# Editing a minibinder against a BON domain-containing protein

We start with a helical minibinder of 93 residues, set against a BON domain-containing protein from Betaproteobacteria.

Target: MKKTSLILLCSVFLFTACSTTPGQEAKAPSDPKLTGVALAAAVKGSLDNDLALQKFNLKVKAKDADVTIEGAVDEGEQIALAGMIAEKVKGVRYVDNKIDAKN

Starting design: PSEEDIEELKEILDLAKEALRTGKVKEAKKIMKDRTEALIEALEEDPSDKAREAVDALARVMVIVQALGGNGNAEKLLKFIIKKLEKAIKELQ

The two are predicted to dock like this:
Amino acid sequence: MKKTSLILLCSVFLFTACSTTPGQEAKAPSDPKLTGVALAAAVKGSLDNDLALQKFNLKVKAKDADVTIEGAVDEGEQIALAGMIAEKVKGVRYVDNKIDAKN
Amino acid sequence: PSEEDIEELKEILDLAKEALRTGKVKEAKKIMKDRTEALIEALEEDPSDKAREAVDALARVMVIVQALGGNGNAEKLLKFIIKKLEKAIKELQ
Repeated sequence: MKKTSLILLCSVFLFTACSTTPGQEAKAPSDPKLTGVALAAAVKGSLDNDLALQKFNLKVKAKDADVTIEGAVDEGEQIALAGMIAEKVKGVRYVDNKIDAKN
Repeated sequence: PSEEDIEELKEILDLAKEALRTGKVKEAKKIMKDRTEALIEALEEDPSDKAREAVDALARVMVIVQALGGNGNAEKLLKFIIKKLEKAIKELQ
């Protein structure tokens, strides 16, 4: 019972200290622009969710907002599709599409 | 497919080659898109197996055409368009 009072006091103190500046909640953008590793992971996720592309397990790298995609696919239109998907991910500035295809 | 259909394929191919040579990709994209769509529509009225195969090839070309004018990679994409159109023309002759 008394140990829960200590936890409650710490929780109230933390909320009071943070809550007295409500700007952090209202001011913070809900979706900050991703860069680097986080951006690469977002692009990778979008490619892996695509039914036509997921089987190729494409590799994604990013430096700042510039994304590189690597791997091999079967057809040239799959290269185009991967590029278009990557370009639509929020935060992507440029896509260096290094995917290879035979056809 | 008629001689007119084959000639239209060759004209679309020439547009892709010209875009590759000049770098005028966005201008070429609009024209290739419109002409490829029209050719697909014409070929869909042809019941032959060759027409069906040409429509499939052109549908794949259309996916690549839609990606033209994005950031980067136009030269690679144009080379794949050219390759697919040359193959489709060869298979019709």

Every structure and binding outcome here comes from computation, and none from measurement.

The binder's third and fourth helices lie against the target helix bearing G76, E77, I79, A80 and M84. The loop between them reaches target E87 and Y94, and the fourth helix also follows the target's tail from N97 to N103. Edits always name binder residues.

## Round 1: R52I + V63I + L77H

On the third helix, R52 has no lasting target contact and V63 rests against target E77. On the fourth, L77 meets target A80. When we model these edits, the complex is essentially unaffected. I63 keeps its partner, H77 adds target I79, and I52 stays unengaged. We keep the starting design.

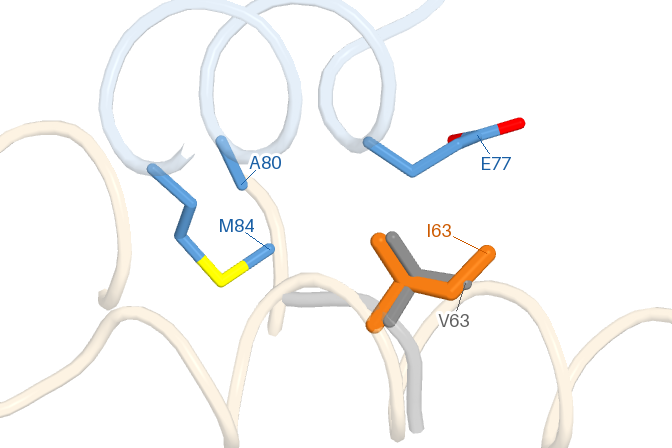
V63I near target E77, A80 and M84, with the old side chain gray, the new one orange and target residues blue. In every panel, a dashed line is a polar contact in that particular model; only those that persist from model to model count as bonds in the text.

## Round 2: V63I + L77H

Now only V63, against target E77, and L77, against target A80, change. As for this pair, the binder is predicted to bind about as well as before. The new contacts repeat round 1, suggesting that R52I matters little and that this edge has room for slightly bulkier side chains. Neither edit is kept.

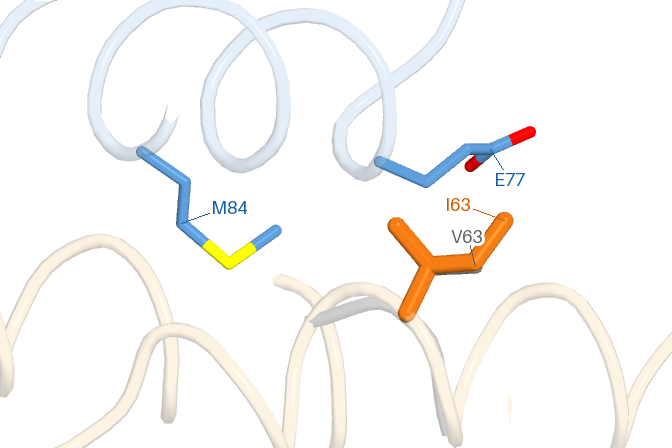
V63I beside target E77 and M84.

## Round 3: G70D + K76M

G70, in the loop, grazes target E87. K76, on the fourth helix, lies against target I79 and hydrogen-bonds to the backbone of N97 and I99. Following these edits, the target is expected to be bound worse than by the running best.

M76 still reaches I79 but has no amino group for those bonds. D70 finds no stable partner, and binder N71 loses its hold on target E87 and R93. An acid near E87 may disturb the loop, though either edit could be responsible.

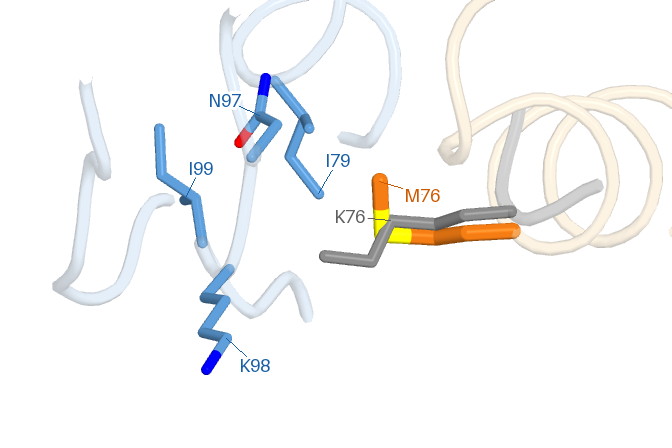
K76M with target I79, N97, K98 and I99.

## Round 4: N73R

N73, early in the fourth helix, sits against target N97. My guess from the prediction is that N73R weakens binding. Arginine forms a salt bridge with target D96, but the N97 contact goes, and binder I64 leaves target A80. The new bridge may come at the expense of a close fit.

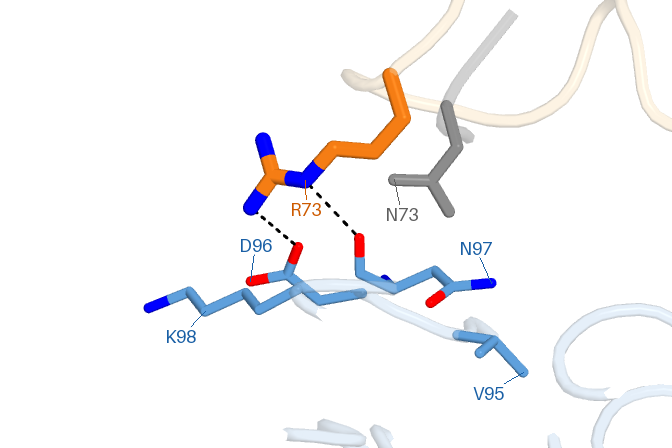
N73R beside target V95, D96, N97 and K98.

## Round 5: K87R

K87, farther along the fourth helix, has no persistent partner on the target. For the K87R variant, predicted binding stays about the same. Arginine preserves the charge and only brushes target N103, apparently too little to matter. The starting design stands.

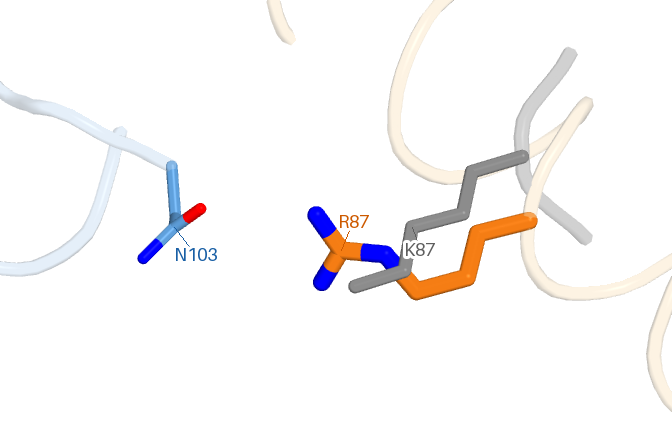
K87R near target N103.

## Round 6: N73F + K76R + F80I

All three sit on the fourth helix. N73 touches target N97, K76 bonds to the tail's backbone, and F80 covers target G76, I79, A101 and N103. When we model the trio, the complex is greatly destabilized. No reliable arrangement emerges, so we have no new contacts to read. Losing the aromatic ring or crowding the tail could each contribute.

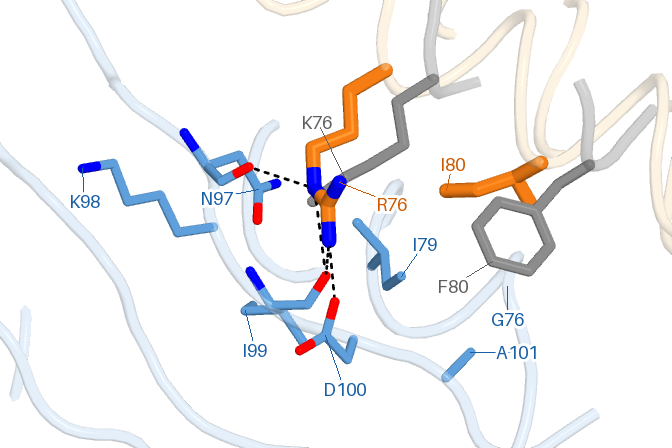
K76R and F80I with target G76, I79 and N97 through A101.

## Round 7: F80W

Here F80 alone changes, over target G76, I79, A101 and N103. As for F80W, the binder ends up binding better in the prediction. Tryptophan meets the same residues, while binder N71 loses contact with target Y94. Glycine and alanine leave room for a ring, and the indole may suit this shallow patch better, although the contacts do not settle why. F80W joins the running best.

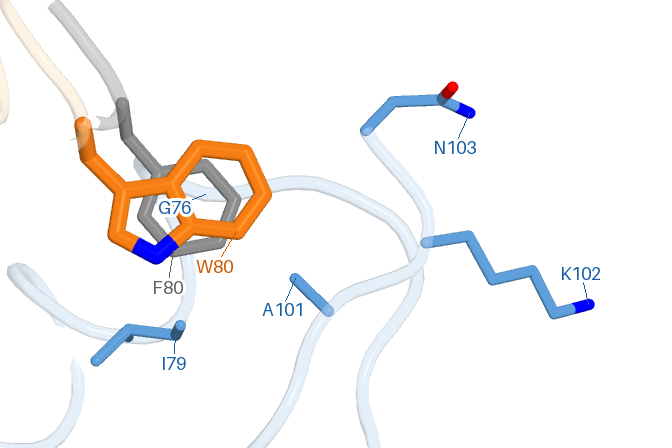
F80W with target G76, I79, A101, K102 and N103.

## Round 8: I64K + G70A

I64, on the third helix, nestles against target G76, E77 and A80, while G70 skims target E87. Following these edits, the target is predicted to be bound far worse than by the running best. The binder finds no dependable placement. Lysine may bury a charge in a snug spot, and alanine may strain a turn that needs glycine. We cannot separate the two.

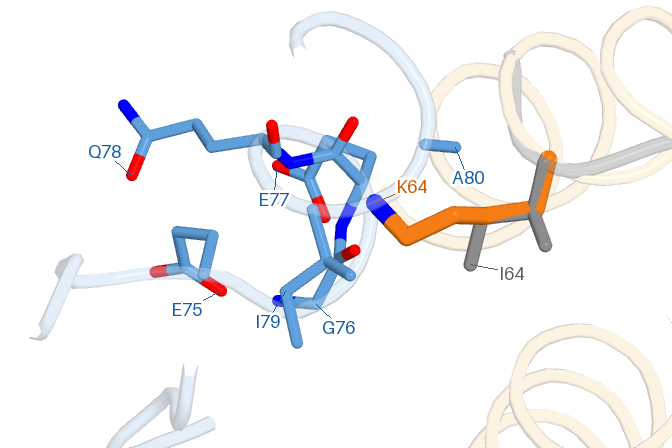
I64K overlaid on the earlier design's pose, with target E75 through A80.

## Round 9: R60E + G72L + K84E

R60, on the third helix, forms a salt bridge with target E77. K84, on the fourth, bridges to target E75 and E77 and bonds to the N103 backbone. The loop's G72 lightly touches target E87, Y94 and V95.

My reading of the model is that these edits weaken binding severely. It gives no trustworthy pose. Both charge reversals would face acids with acids, and leucine may also crowd the loop.

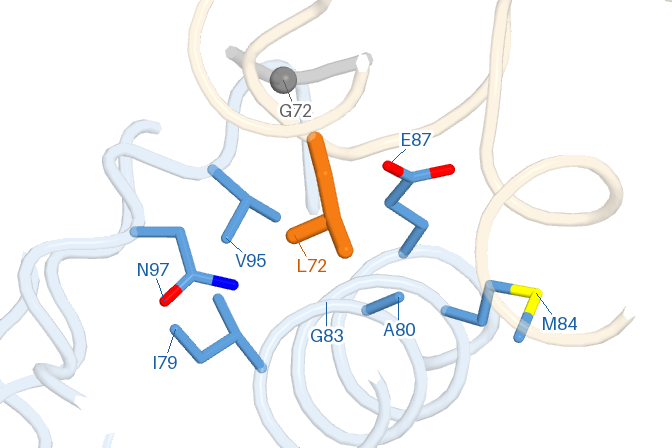
G72L overlaid on the earlier design's pose, with target I79, A80, G83, M84, E87, V95 and N97.

## Round 10: R60Q + Q66M + L77F

R60 pairs with target E77, Q66 on the same helix just reaches target M84, and L77 leans on target A80. For this variant, predicted binding deteriorates sharply, and the docking is uncertain. Glutamine cannot supply the salt bridge, and phenylalanine may be too bulky against A80, but no edit is isolated.

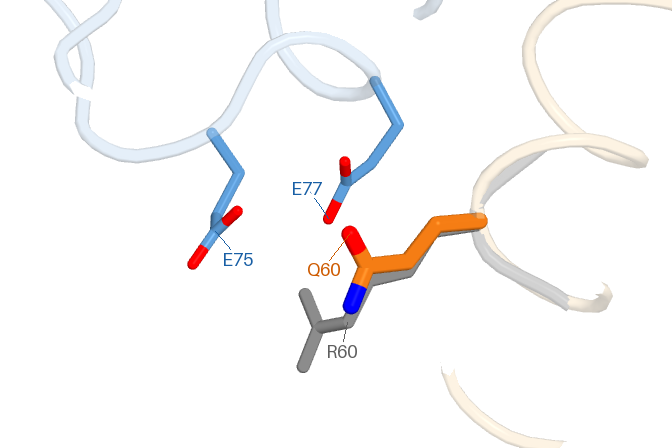
R60Q overlaid on the earlier design's pose, with target E75 and E77.

## Round 11: I64V + A67L

These third-helix neighbors face the target helix, I64 at G76, E77 and A80, and A67 at A80 and M84. When we model the pair, the complex is strongly destabilized.

V64 loses target A80 and L67 loses M84. Binder K76 trades its backbone bonds for contact with target K98 and a salt bridge to D100. Binder L77 gains target I79, but N71 loses a backbone bond to target V95. Shrinking one side chain while enlarging its neighbor seems to shift the whole fit.

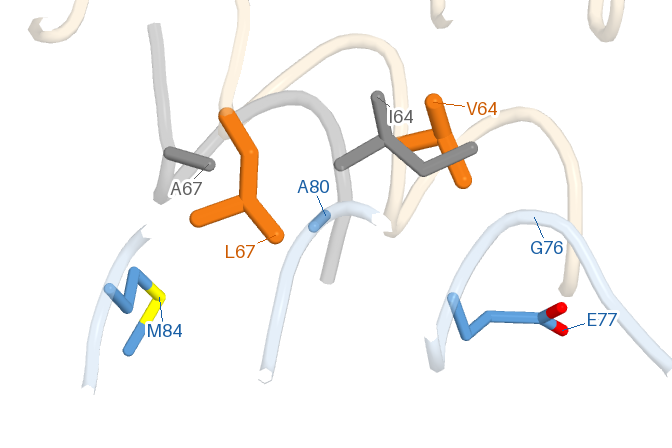
I64V and A67L with target G76, E77, A80 and M84.

## Round 12: R60E + N73Q

R60 holds its salt bridge with target E77, and N73 now only brushes target Y94 and V95. As for these edits, the binder is expected to bind far worse, with no credible pose. Repulsion between binder E60 and target E77 is plausible, though the longer glutamine may also fit poorly.

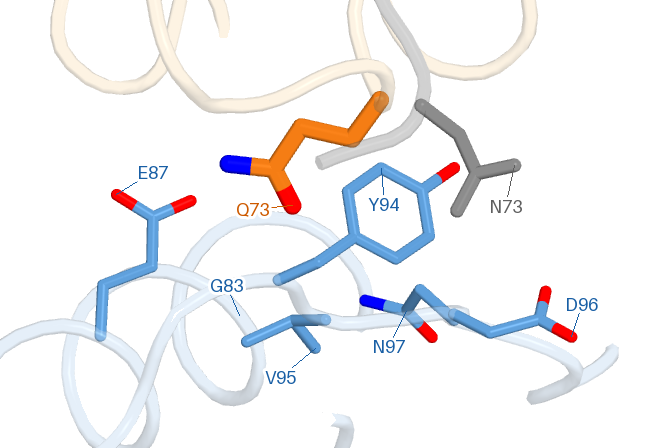
N73Q overlaid on the earlier design's pose, with target G83, E87 and Y94 through N97.

## Round 13: E45Q + K87R

Neither E45, on the second helix, nor K87 keeps a regular contact with the target. Following these edits, the target is predicted to be bound better than by the running best.

Q45 stays unengaged, R87 grazes target N103, and binder R60 gains a salt bridge to target E75. Removing a negative charge may help against this acidic face. K87R alone made little difference, but that was before F80W, so the credit is uncertain. Both edits carry forward.

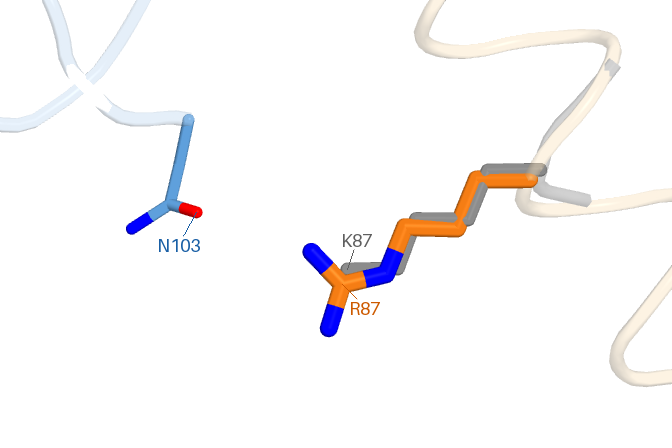
K87R with target N103.

## Round 14: G69N + A74D + L77H

G69 in the loop and A74 on the fourth helix have no steady partners on the target, while L77 touches target A80. My guess from the model is that this set strengthens binding.

N69 hydrogen-bonds to target E87, H77 spans target I79 and A80, and D74 makes no lasting contact. Binder N71 gives up backbone bonds to target E87 and V95 but regains Y94, and binder N73 bonds to the V95 backbone. The rearranged polar network may explain the gain, though no single edit can claim it. All three join the running best.

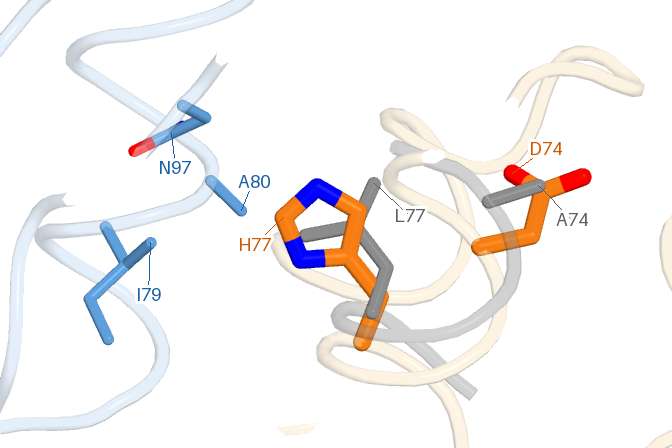
L77H and A74D with target I79, A80 and N97.

## Round 15: V63I + I64M + N71S

V63 touches target E77, I64 covers target G76, E77 and A80, and N71 rests on target Y94. For this variant, computed binding is roughly unchanged. I63 and M64 keep the same partners, while S71 only skims Y94. Methionine seems able to fill isoleucine's nonpolar role. The running best stays.

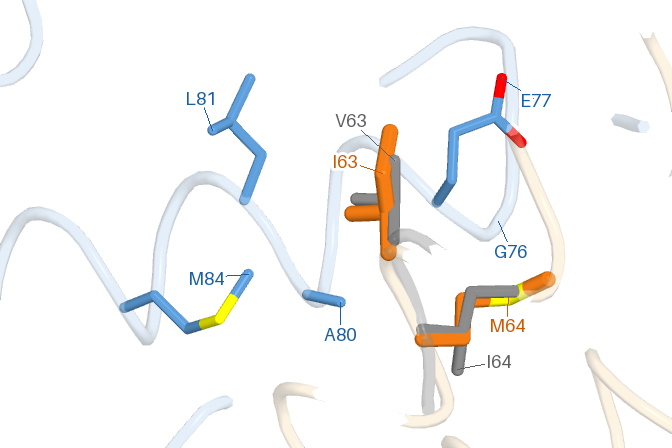
I64M and V63I with target G76, E77, A80, L81 and M84.

## Round 16: T36I + W80H

T36, on the second helix, has no sustained target contact, and W80 covers target G76, I79, A101 and N103. When we model both edits, the complex is about as stable as before.

I36 stays unengaged and H80 retains only target G76 and I79. Binder K83 picks up target N103, while binder K84 loses its bond there. The smaller ring appears sufficient in this setting, so size alone may not explain tryptophan's earlier gain. Neither edit is kept.

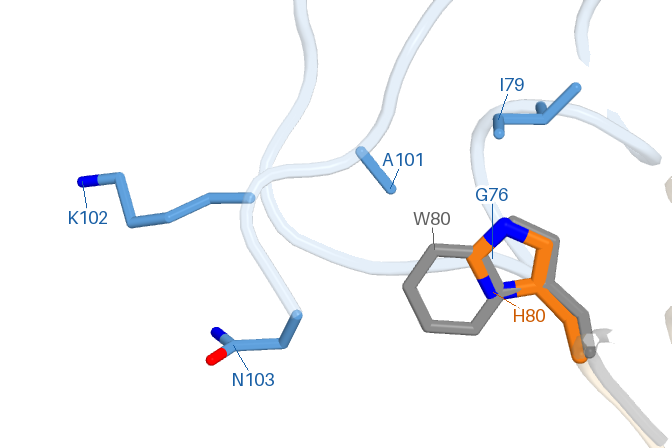
W80H with target G76, I79, A101, K102 and N103.

## The resulting design

The overall best comes from round 14 and carries E45Q + G69N + A74D + L77H + F80W + K87R. It is predicted to bind far better than the start, with a confidently modeled interface.

Final design: PSEEDIEELKEILDLAKEALRTGKVKEAKKIMKDRTEALIEALEQDPSDKAREAVDALARVMVIVQALNGNGNDEKHLKWIIKKLERAIKELQ

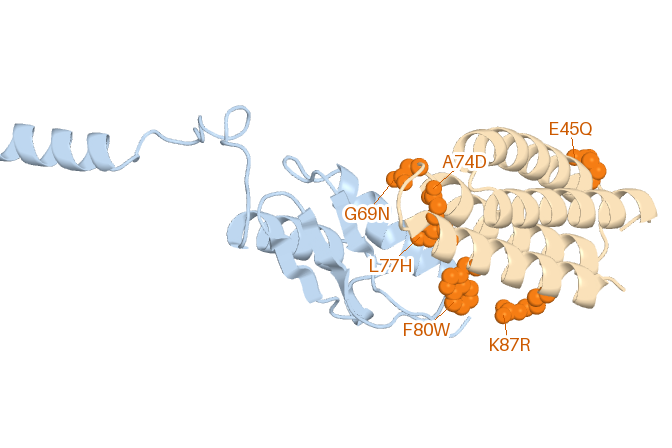
The whole final complex, with the target pale blue, the binder pale orange and side chains that differ from the start as orange spheres.

## What this target wants

The predictions favor a close, nonpolar fit against target G76, A80 and M84, with isoleucine or methionine at binder position 64 and a small residue at 67. They favor an aromatic ring at binder 80, over target G76 and I79. Tryptophan beats phenylalanine there, and histidine appears tolerated, as it is at 77.

Around that core, they favor positive charges at binder 60 and 84, facing target E75 and E77. Binder K76 and N73 supply hydrogen bonds to the target backbone from V95 to I99, and binder N69 offers one to target E87.

The models argue against arginine at binder 73. More tentatively, since these edits came in groups, avoid removing or reversing the charges at 60 and 84, replacing K76, burying a charge at 64, enlarging A67 or giving up the loop glycines at 70 and 72.